# Editing a minibinder against an Aeromonas Mov34/MPN/PAD-1 family protein

The target is a Mov34/MPN/PAD-1 family protein from Aeromonas.

Target sequence: MNEIKIISEENFTLEISENVHNIWNSFRQIDHKDLEACGVLIGAINHKEKIIFIDLCSTPQPKDRRSRYSFSLRDCYHQQLVDQKFKETCGKNYYLGTWHTHPEEDPTPSYLDVQDWEKCMKRNMGFQHFAFAIVGLSITKIFIHSRVKD

Starting binder sequence: MKISKEQAERVIKASERILETLERLEIILYKSGDDSPEVERATDEAQDAYEELGDAIDEIAEKYGIDFEEEFTPSEIMENYHGKIMQKLLEEDR

Modelled complex:
Amino acid sequence: MNEIKIISEENFTLEISENVHNIWNSFRQIDHKDLEACGVLIGAINHKEKIIFIDLCSTPQPKDRRSRYSFSLRDCYHQQLVDQKFKETCGKNYYLGTWHTHPEEDPTPSYLDVQDWEKCMKRNMGFQHFAFAIVGLSITKIFIHSRVKD
Amino acid sequence: MKISKEQAERVIKASERILETLERLEIILYKSGDDSPEVERATDEAQDAYEELGDAIDEIAEKYGIDFEEEFTPSEIMENYHGKIMQKLLEEDR
């Protein structure tokens, strides 16, 4: 049922783990009163083959700010998970970006979402590629951002 | 269907506040970096403005039995404050 659309200037493909798919399915904003769910994305990028592997994601945590219309990742768990997986895999799995839900079928990022993505990229200056997912009711859009390394 | 002047003003004010808070957040992110208390407060202010717009629209929808999602997606509601939603609401009250 859920269609994946990739928004990217480069021709990347995605491999998304079953666990991430299951988490996204469990948090879809099906009920009108559901709050936006959010988390970080962890995985790897094969630059030669242009494949982004989304292996793991975090889930909403108690200190996160959530509403029907917005979210803010504030709980230290998200960074702790990134750090843990980076260490466990000897640097092979790392921060890719974030995910959150929208209540519409074909999601469109808000201006606040775009500013949050800029914040995430600024915080992670060492990375050249990011993945940001918006999980809608029928379509999940994944925005691949590429930046010029300073 | 008729909305009050006060309800229309609430929606317009919330929409203007969204633009104001997003502009402020952009400036603060440029000056302060991503983890400062100032960035967090500016983010809170923008999120508050989005929540106020949602509340204002919910109040109208509840009072008049309107399902704005049948005509407008939540994203359209949040993005299109300048135009078609408010124009339509004001035209219907004429």

All structures and binding outcomes described here are computed predictions, not measurements.

## Candidate 1: L25I and E40D

The L25I/E40D form of the binder is predicted to grip the target about as tightly as the starting design. Originally, Leu25 in binder helix 1 rests against target Gln115, and Glu40 in helix 2 forms a salt bridge with target Arg74. Both edits are conservative: one moves a hydrophobic branch, and the other shortens an acid. The candidate cannot be placed reliably on the target, so whether these contacts survive is unknown. The starting design remains the current lead.

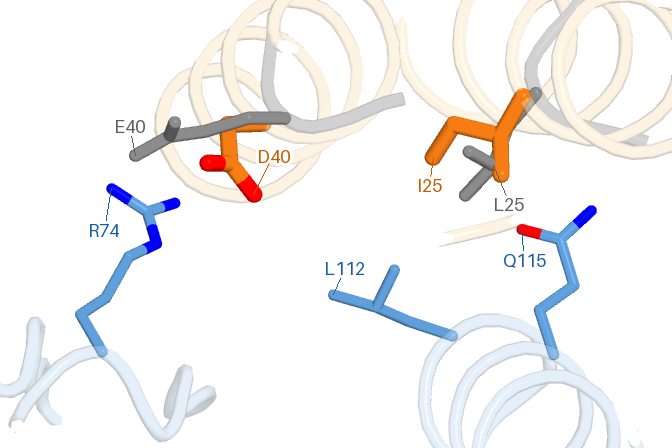
The L25I and E40D edits beside target Arg74, Leu112 and Gln115, with old side chains in gray, new ones in orange and target residues in blue. The close-ups each come from a single predicted structure, whose polar contacts are dashed; the text counts only contacts that most of the models share.

## Candidate 2: E69F

If the binder takes on E69F, its engagement with the target will likely be enhanced. Glu69, in a binder loop, only grazes target His32, whereas Phe69 packs against both His32 and Tyr69 of the target. An aromatic ring plausibly suits these neighbors because it offers a broad, flat contact surface. The gain comes even though binder Ser75 loses its hydrogen bonds to target Glu104 and the Thr108 backbone. This candidate becomes the current lead.

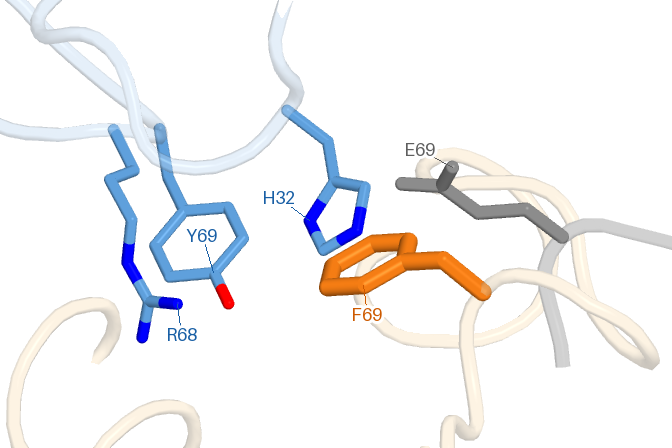
The E69F edit with target His32, Arg68 and Tyr69.

## Candidate 3: D48Y

Put simply, D48Y is predicted to make this binder stick to the target far less tightly. In the current lead, Asp48 on helix 2 makes a salt bridge with target Arg65. Tyrosine removes the negative charge and adds a bulky ring, either of which could disturb that pairing, although the new complex is too uncertain to show how. The edit is dropped.

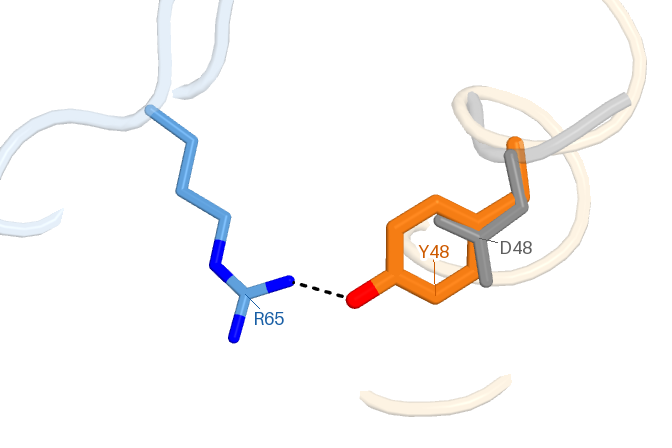
The D48Y edit with target Arg65.

## Candidate 4: V39A

As a result of V39A, predicted affinity toward the target is lost to a clear degree. Val39 on binder helix 2 makes only glancing contact with target Lys119, and the alanine version yields no dependable binding arrangement. So small a contact does not readily explain the loss, and valine may also support the binder's own packing. Val39 stays.

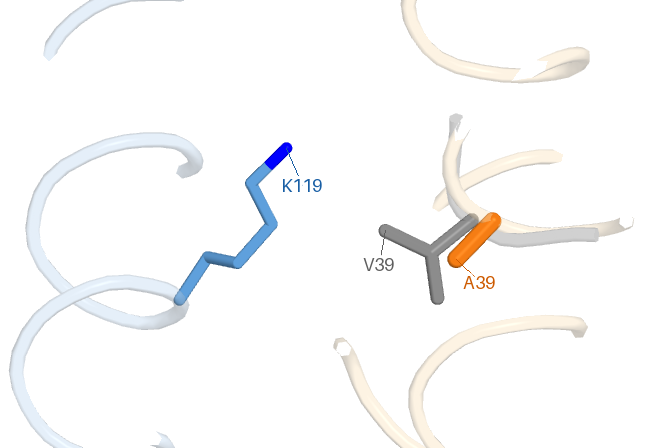
The V39A edit with target Lys119.

## Candidate 5: Q47Y

The Q47Y form of the binder is expected to grip the target less tightly than the current lead. Gln47 on helix 2 lies against target Arg65 and Ser70, and hydrogen bonds to Arg74 and the Phe71 backbone. Its slender, flexible side chain ends in an amide that can both donate and accept hydrogen bonds. A rigid tyrosine ring probably cannot reproduce this network, though its placement is unresolved. The edit is not kept.

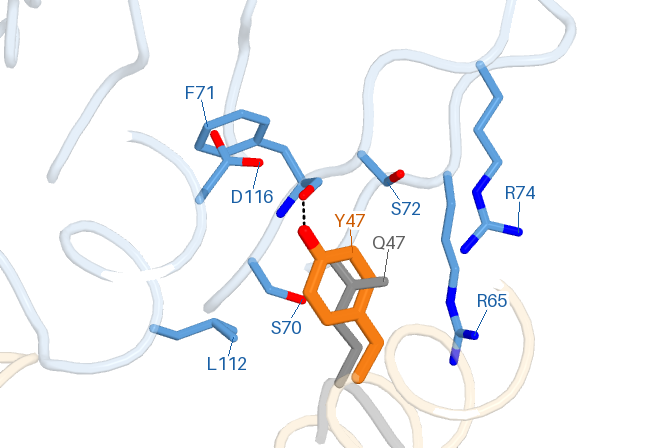
The Q47Y edit with nearby target residues, including Arg65, Ser70, Phe71 and Arg74.

## Candidate 6: D48T

If the binder takes on D48T, its engagement with the target will likely be impaired. Threonine is close to aspartate in size but cannot form the salt bridge to target Arg65, and no trustworthy model of the complex emerges. Since both a small and a large neutral residue fare worse here, the missing charge is the likeliest shared cause. Bulk may account for the steeper decline with tyrosine. The current lead keeps Asp48.

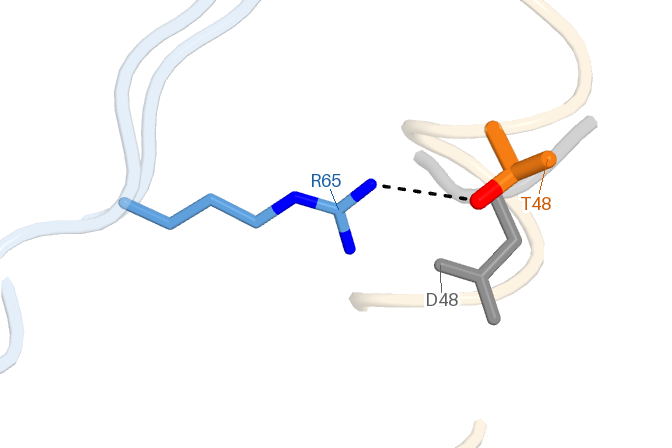
The D48T edit with target Arg65.

## Candidate 7: E79G

Put simply, E79G is predicted to make this binder stick to the target much less tightly. Glu79, in the loop after binder helix 3, packs against target Ser110 and Tyr111. Glycine removes that side chain and makes the backbone more flexible. Either effect could matter, and the candidate's position on the target is too doubtful to separate them. The edit is discarded.

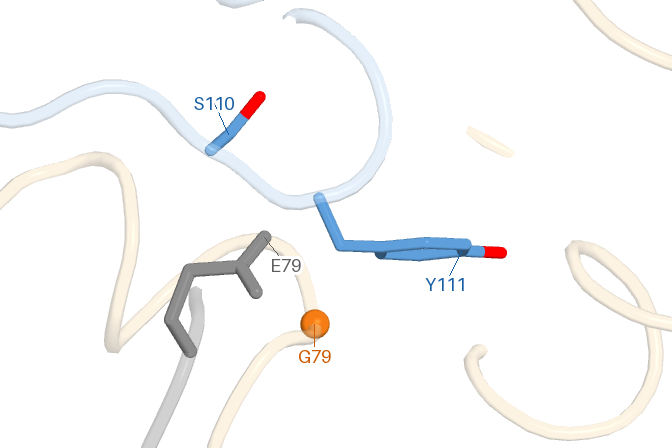
The E79G edit with target Ser110 and Tyr111.

## Candidate 8: E79D

As a result of E79D, predicted affinity toward the target is neither gained nor lost to any clear extent. Asp79 keeps the packing against target Ser110 and Tyr111 and adds a hydrogen bond to the Tyr111 backbone. Binder Ser75 also regains its bond to the target's Thr108 backbone. A shorter acid thus appears to serve where glycine does not, but the extra hydrogen bonds bring no evident advantage. The current lead is unchanged.

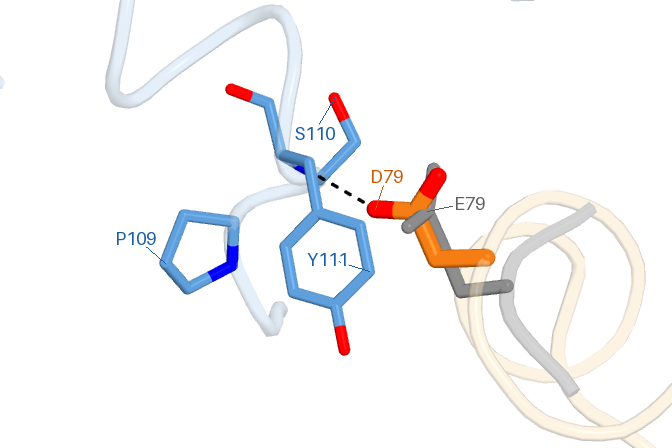
The E79D edit with target Pro109, Ser110 and Tyr111.

## Candidate 9: F69E and P74A

The F69E/P74A form of the binder is predicted to grip the target far less tightly. F69E removes the ring that lies against target His32 and Tyr69, while P74A trims a helix 3 residue that contacts target Pro103 and Glu104. Neither replacement can be located with confidence. Undoing the earlier gain at position 69 probably contributes, but the effect of alanine is not isolated. Neither edit is kept.

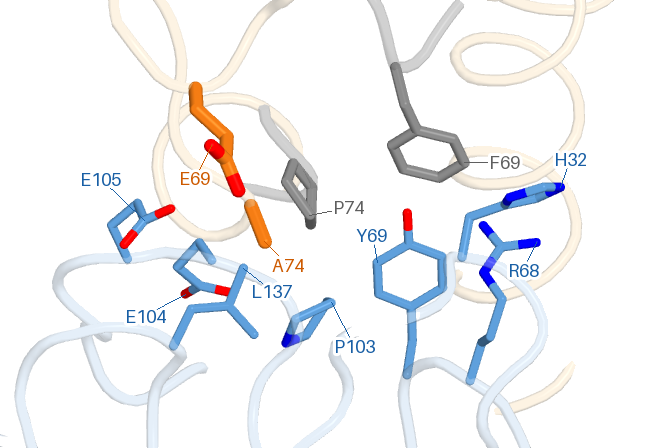
The F69E and P74A edits with nearby target residues, including His32, Tyr69, Pro103 and Glu104.

## Candidate 10: P74V

If the binder takes on P74V, its engagement with the target will likely be greatly enhanced. Where Pro74 touches target Pro103 and Glu104, Val74 packs against target Tyr69, His102 and Pro103 and makes a backbone hydrogen bond with Glu104. Its branched, nonpolar side chain seems to fit well among these rings. Replacing proline also frees a backbone NH group.

The changes spread further. Binder Asp58 now packs against and hydrogen bonds to target Tyr69, and binder Asp67 meets target His32. On helix 1, Leu22 loses its backbone hydrogen bond with target Gln115, and Leu29 leaves target Lys119. This candidate, carrying E69F and P74V, becomes the current lead.

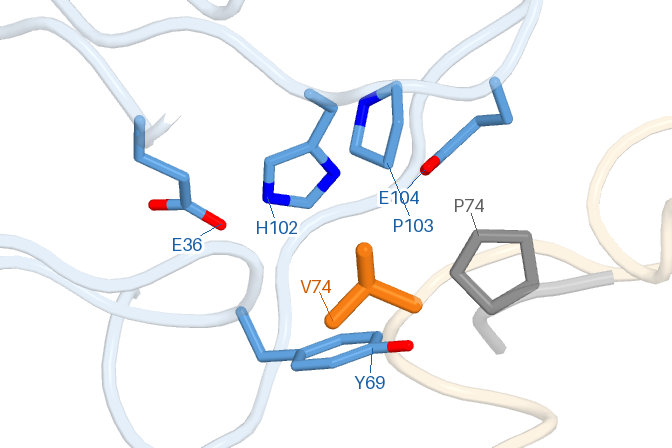
The P74V edit with target Glu36, Tyr69, His102, Pro103 and Glu104.

## Candidate 11: E62D and F69Q

Put simply, E62D and F69Q together are predicted to make this binder stick to the target far less tightly. Position 62 on helix 2 only brushes target Lys33 with either acid. Phe69 in the current lead contacts target His32, Tyr69, Pro103 and Glu104, but Gln69 retains only His32 and Pro103. Binder Asp58 also stops packing against target Tyr69, and binder Asp67 against target His32. This points to the missing aromatic ring, although a contribution from E62D cannot be excluded. Both edits are dropped.

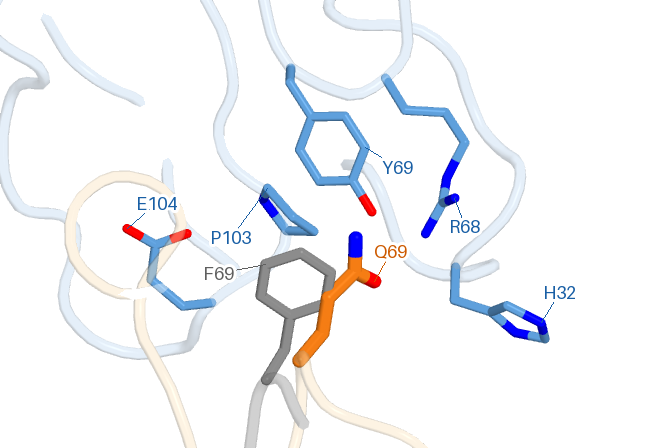
The F69Q edit with target His32, Arg68, Tyr69, Pro103 and Glu104.

## Candidate 12: V74N

As a result of V74N, a great deal of predicted affinity toward the target is lost. Asn74 preserves the contacts with target His102, Pro103 and Glu104, and even adds a hydrogen bond to target Glu36. However, it no longer packs against target Tyr69, and neither do binder Asp58 and Phe69. The likely lesson is that nonpolar packing around this tyrosine is worth more than the added polar bond. Because the backbone bond to Glu104 survives, that bond alone does not explain valine's advantage. Val74 stays.

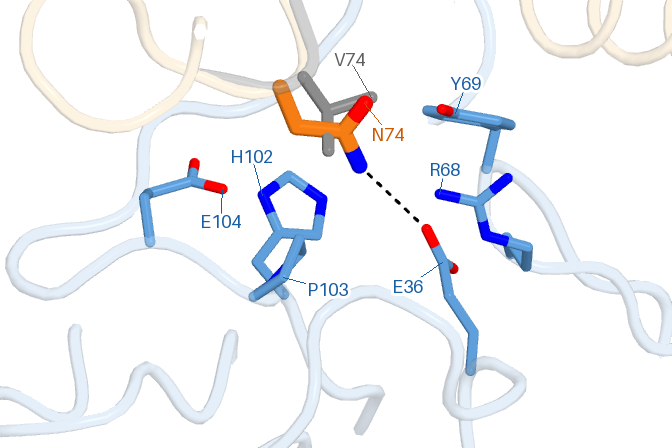
The V74N edit with nearby target residues, including Glu36, Tyr69, His102 and Pro103.

## Candidate 13: L29F and G54P

The L29F/G54P form of the binder is expected to grip the target much less tightly. On helix 1, Leu29 rests against target Gln115, while Phe29 contacts target Lys119 instead. On helix 2, Gly54 scarcely reaches target Tyr69, and Pro54 packs against it. Meanwhile, binder Glu40 loses its salt bridge to target Arg74, and binder Gln47 and Asp58 lose hydrogen bonds to target Ser70 and Tyr69, respectively. All these binder residues lie on helix 2, which an internal proline could distort, but the paired edits leave the cause unproven. Neither is carried forward.

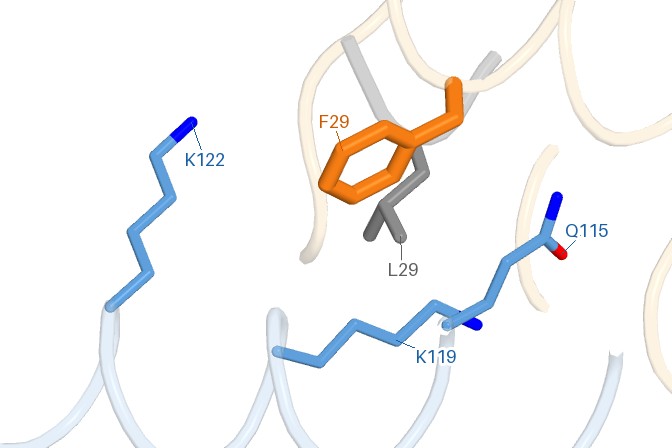
The L29F edit with target Gln115, Lys119 and Lys122.

## Candidate 14: E51N and F72I

If the binder takes on E51N and F72I, its engagement with the target will likely be severely impaired. Glu51 on helix 2 forms a salt bridge with target Arg65 and lies against target Ser67. Asparagine is shorter and uncharged. Binder Phe72, in a loop, has only marginal contact with target Glu104, though its ring could help support the binder's fold. With no reliable model of the new complex, the lost charge is a plausible cause but not an established one. Both edits are set aside.

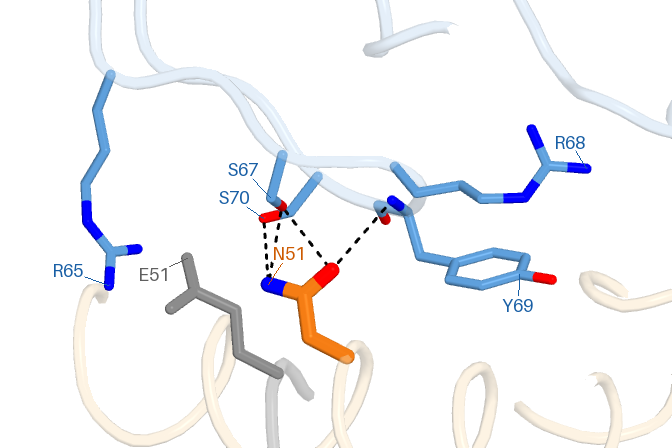
The E51N edit with nearby target residues, including Arg65 and Ser67.

## Candidate 15: T43S and E79D

Put simply, T43S and E79D together are predicted to make this binder stick to the target more tightly. Thr43 on helix 2 lightly touches target Ser72 and Arg74, while Ser43 just reaches target Lys119. In the current lead, Glu79 already packs against target Ser110 and Tyr111 and hydrogen bonds to the Tyr111 backbone, and Asp79 does the same.

The larger differences lie elsewhere. Binder Leu29 and Val39 now pack against target Lys119, and binder Ser32 gains a backbone hydrogen bond with target Lys122. The losses include the salt bridge from binder Glu40 to target Arg74 and the packing of binder Asp34 against target Lys119. A small shift in how the binder sits may explain the gain. E79D alone is roughly neutral in candidate 8, but that design lacks Val74, so neither edit can be credited separately. Both are kept.

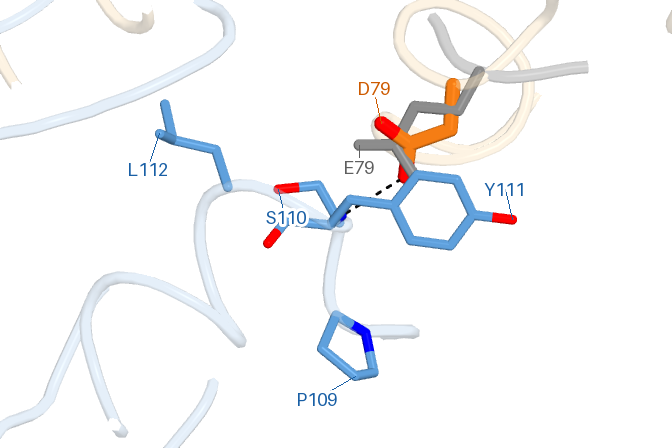
The E79D edit with target Pro109, Ser110, Tyr111 and Leu112.

## The resulting design

Candidate 15 is the best design overall, carrying T43S, E69F, P74V and E79D. It is predicted to bind far better than the starting design, and its interface is modelled with confidence.

Final binder sequence: MKISKEQAERVIKASERILETLERLEIILYKSGDDSPEVERASDEAQDAYEELGDAIDEIAEKYGIDFFEEFTVSEIMDNYHGKIMQKLLEEDR

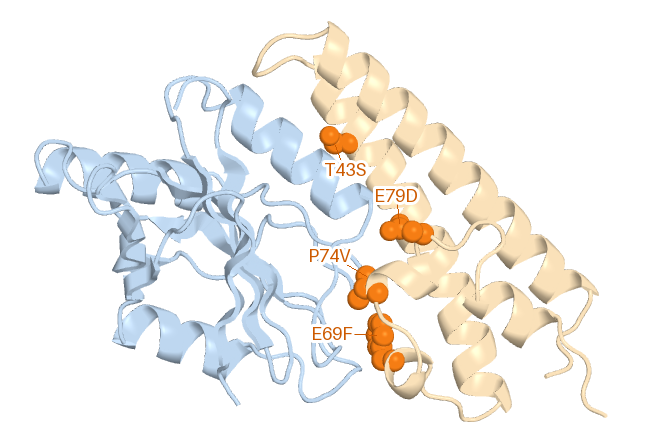
The whole final complex, with the target in pale blue, the binder in pale orange and side chains that differ from the start as orange spheres.

## What this target wants from a binder

The predictions favor nonpolar packing around target His32, Tyr69, His102 and Pro103. An aromatic residue at binder position 69 and valine at position 74 supply it, with Ile77 and Met78 also resting against target Tyr69. Designs with polar replacements at 69 or 74 fare worse, even when the replacement adds a hydrogen bond.

Along binder helix 2, the predictions favor acids facing the target's basic residues. Asp44, Asp48 and Glu51 pair with target Arg65, Asp44 also reaches Arg74, Asp58 meets Arg68, and Glu40 ends up paired with Lys119 and Arg123. The case for retaining charge is clearest at position 48. Among these acids, position 47 is better served by glutamine than by a bulky tyrosine.

Along the target helix running from Tyr111 to Arg123, the modelled interface uses binder Leu22, Leu25, Leu29, Val39 and Tyr50 for packing. Binder position 79 accepts either acid beside target Ser110 and Tyr111. The predictions argue against trimming Val39 to alanine, placing glycine at 79 and, more tentatively, putting proline within helix 2.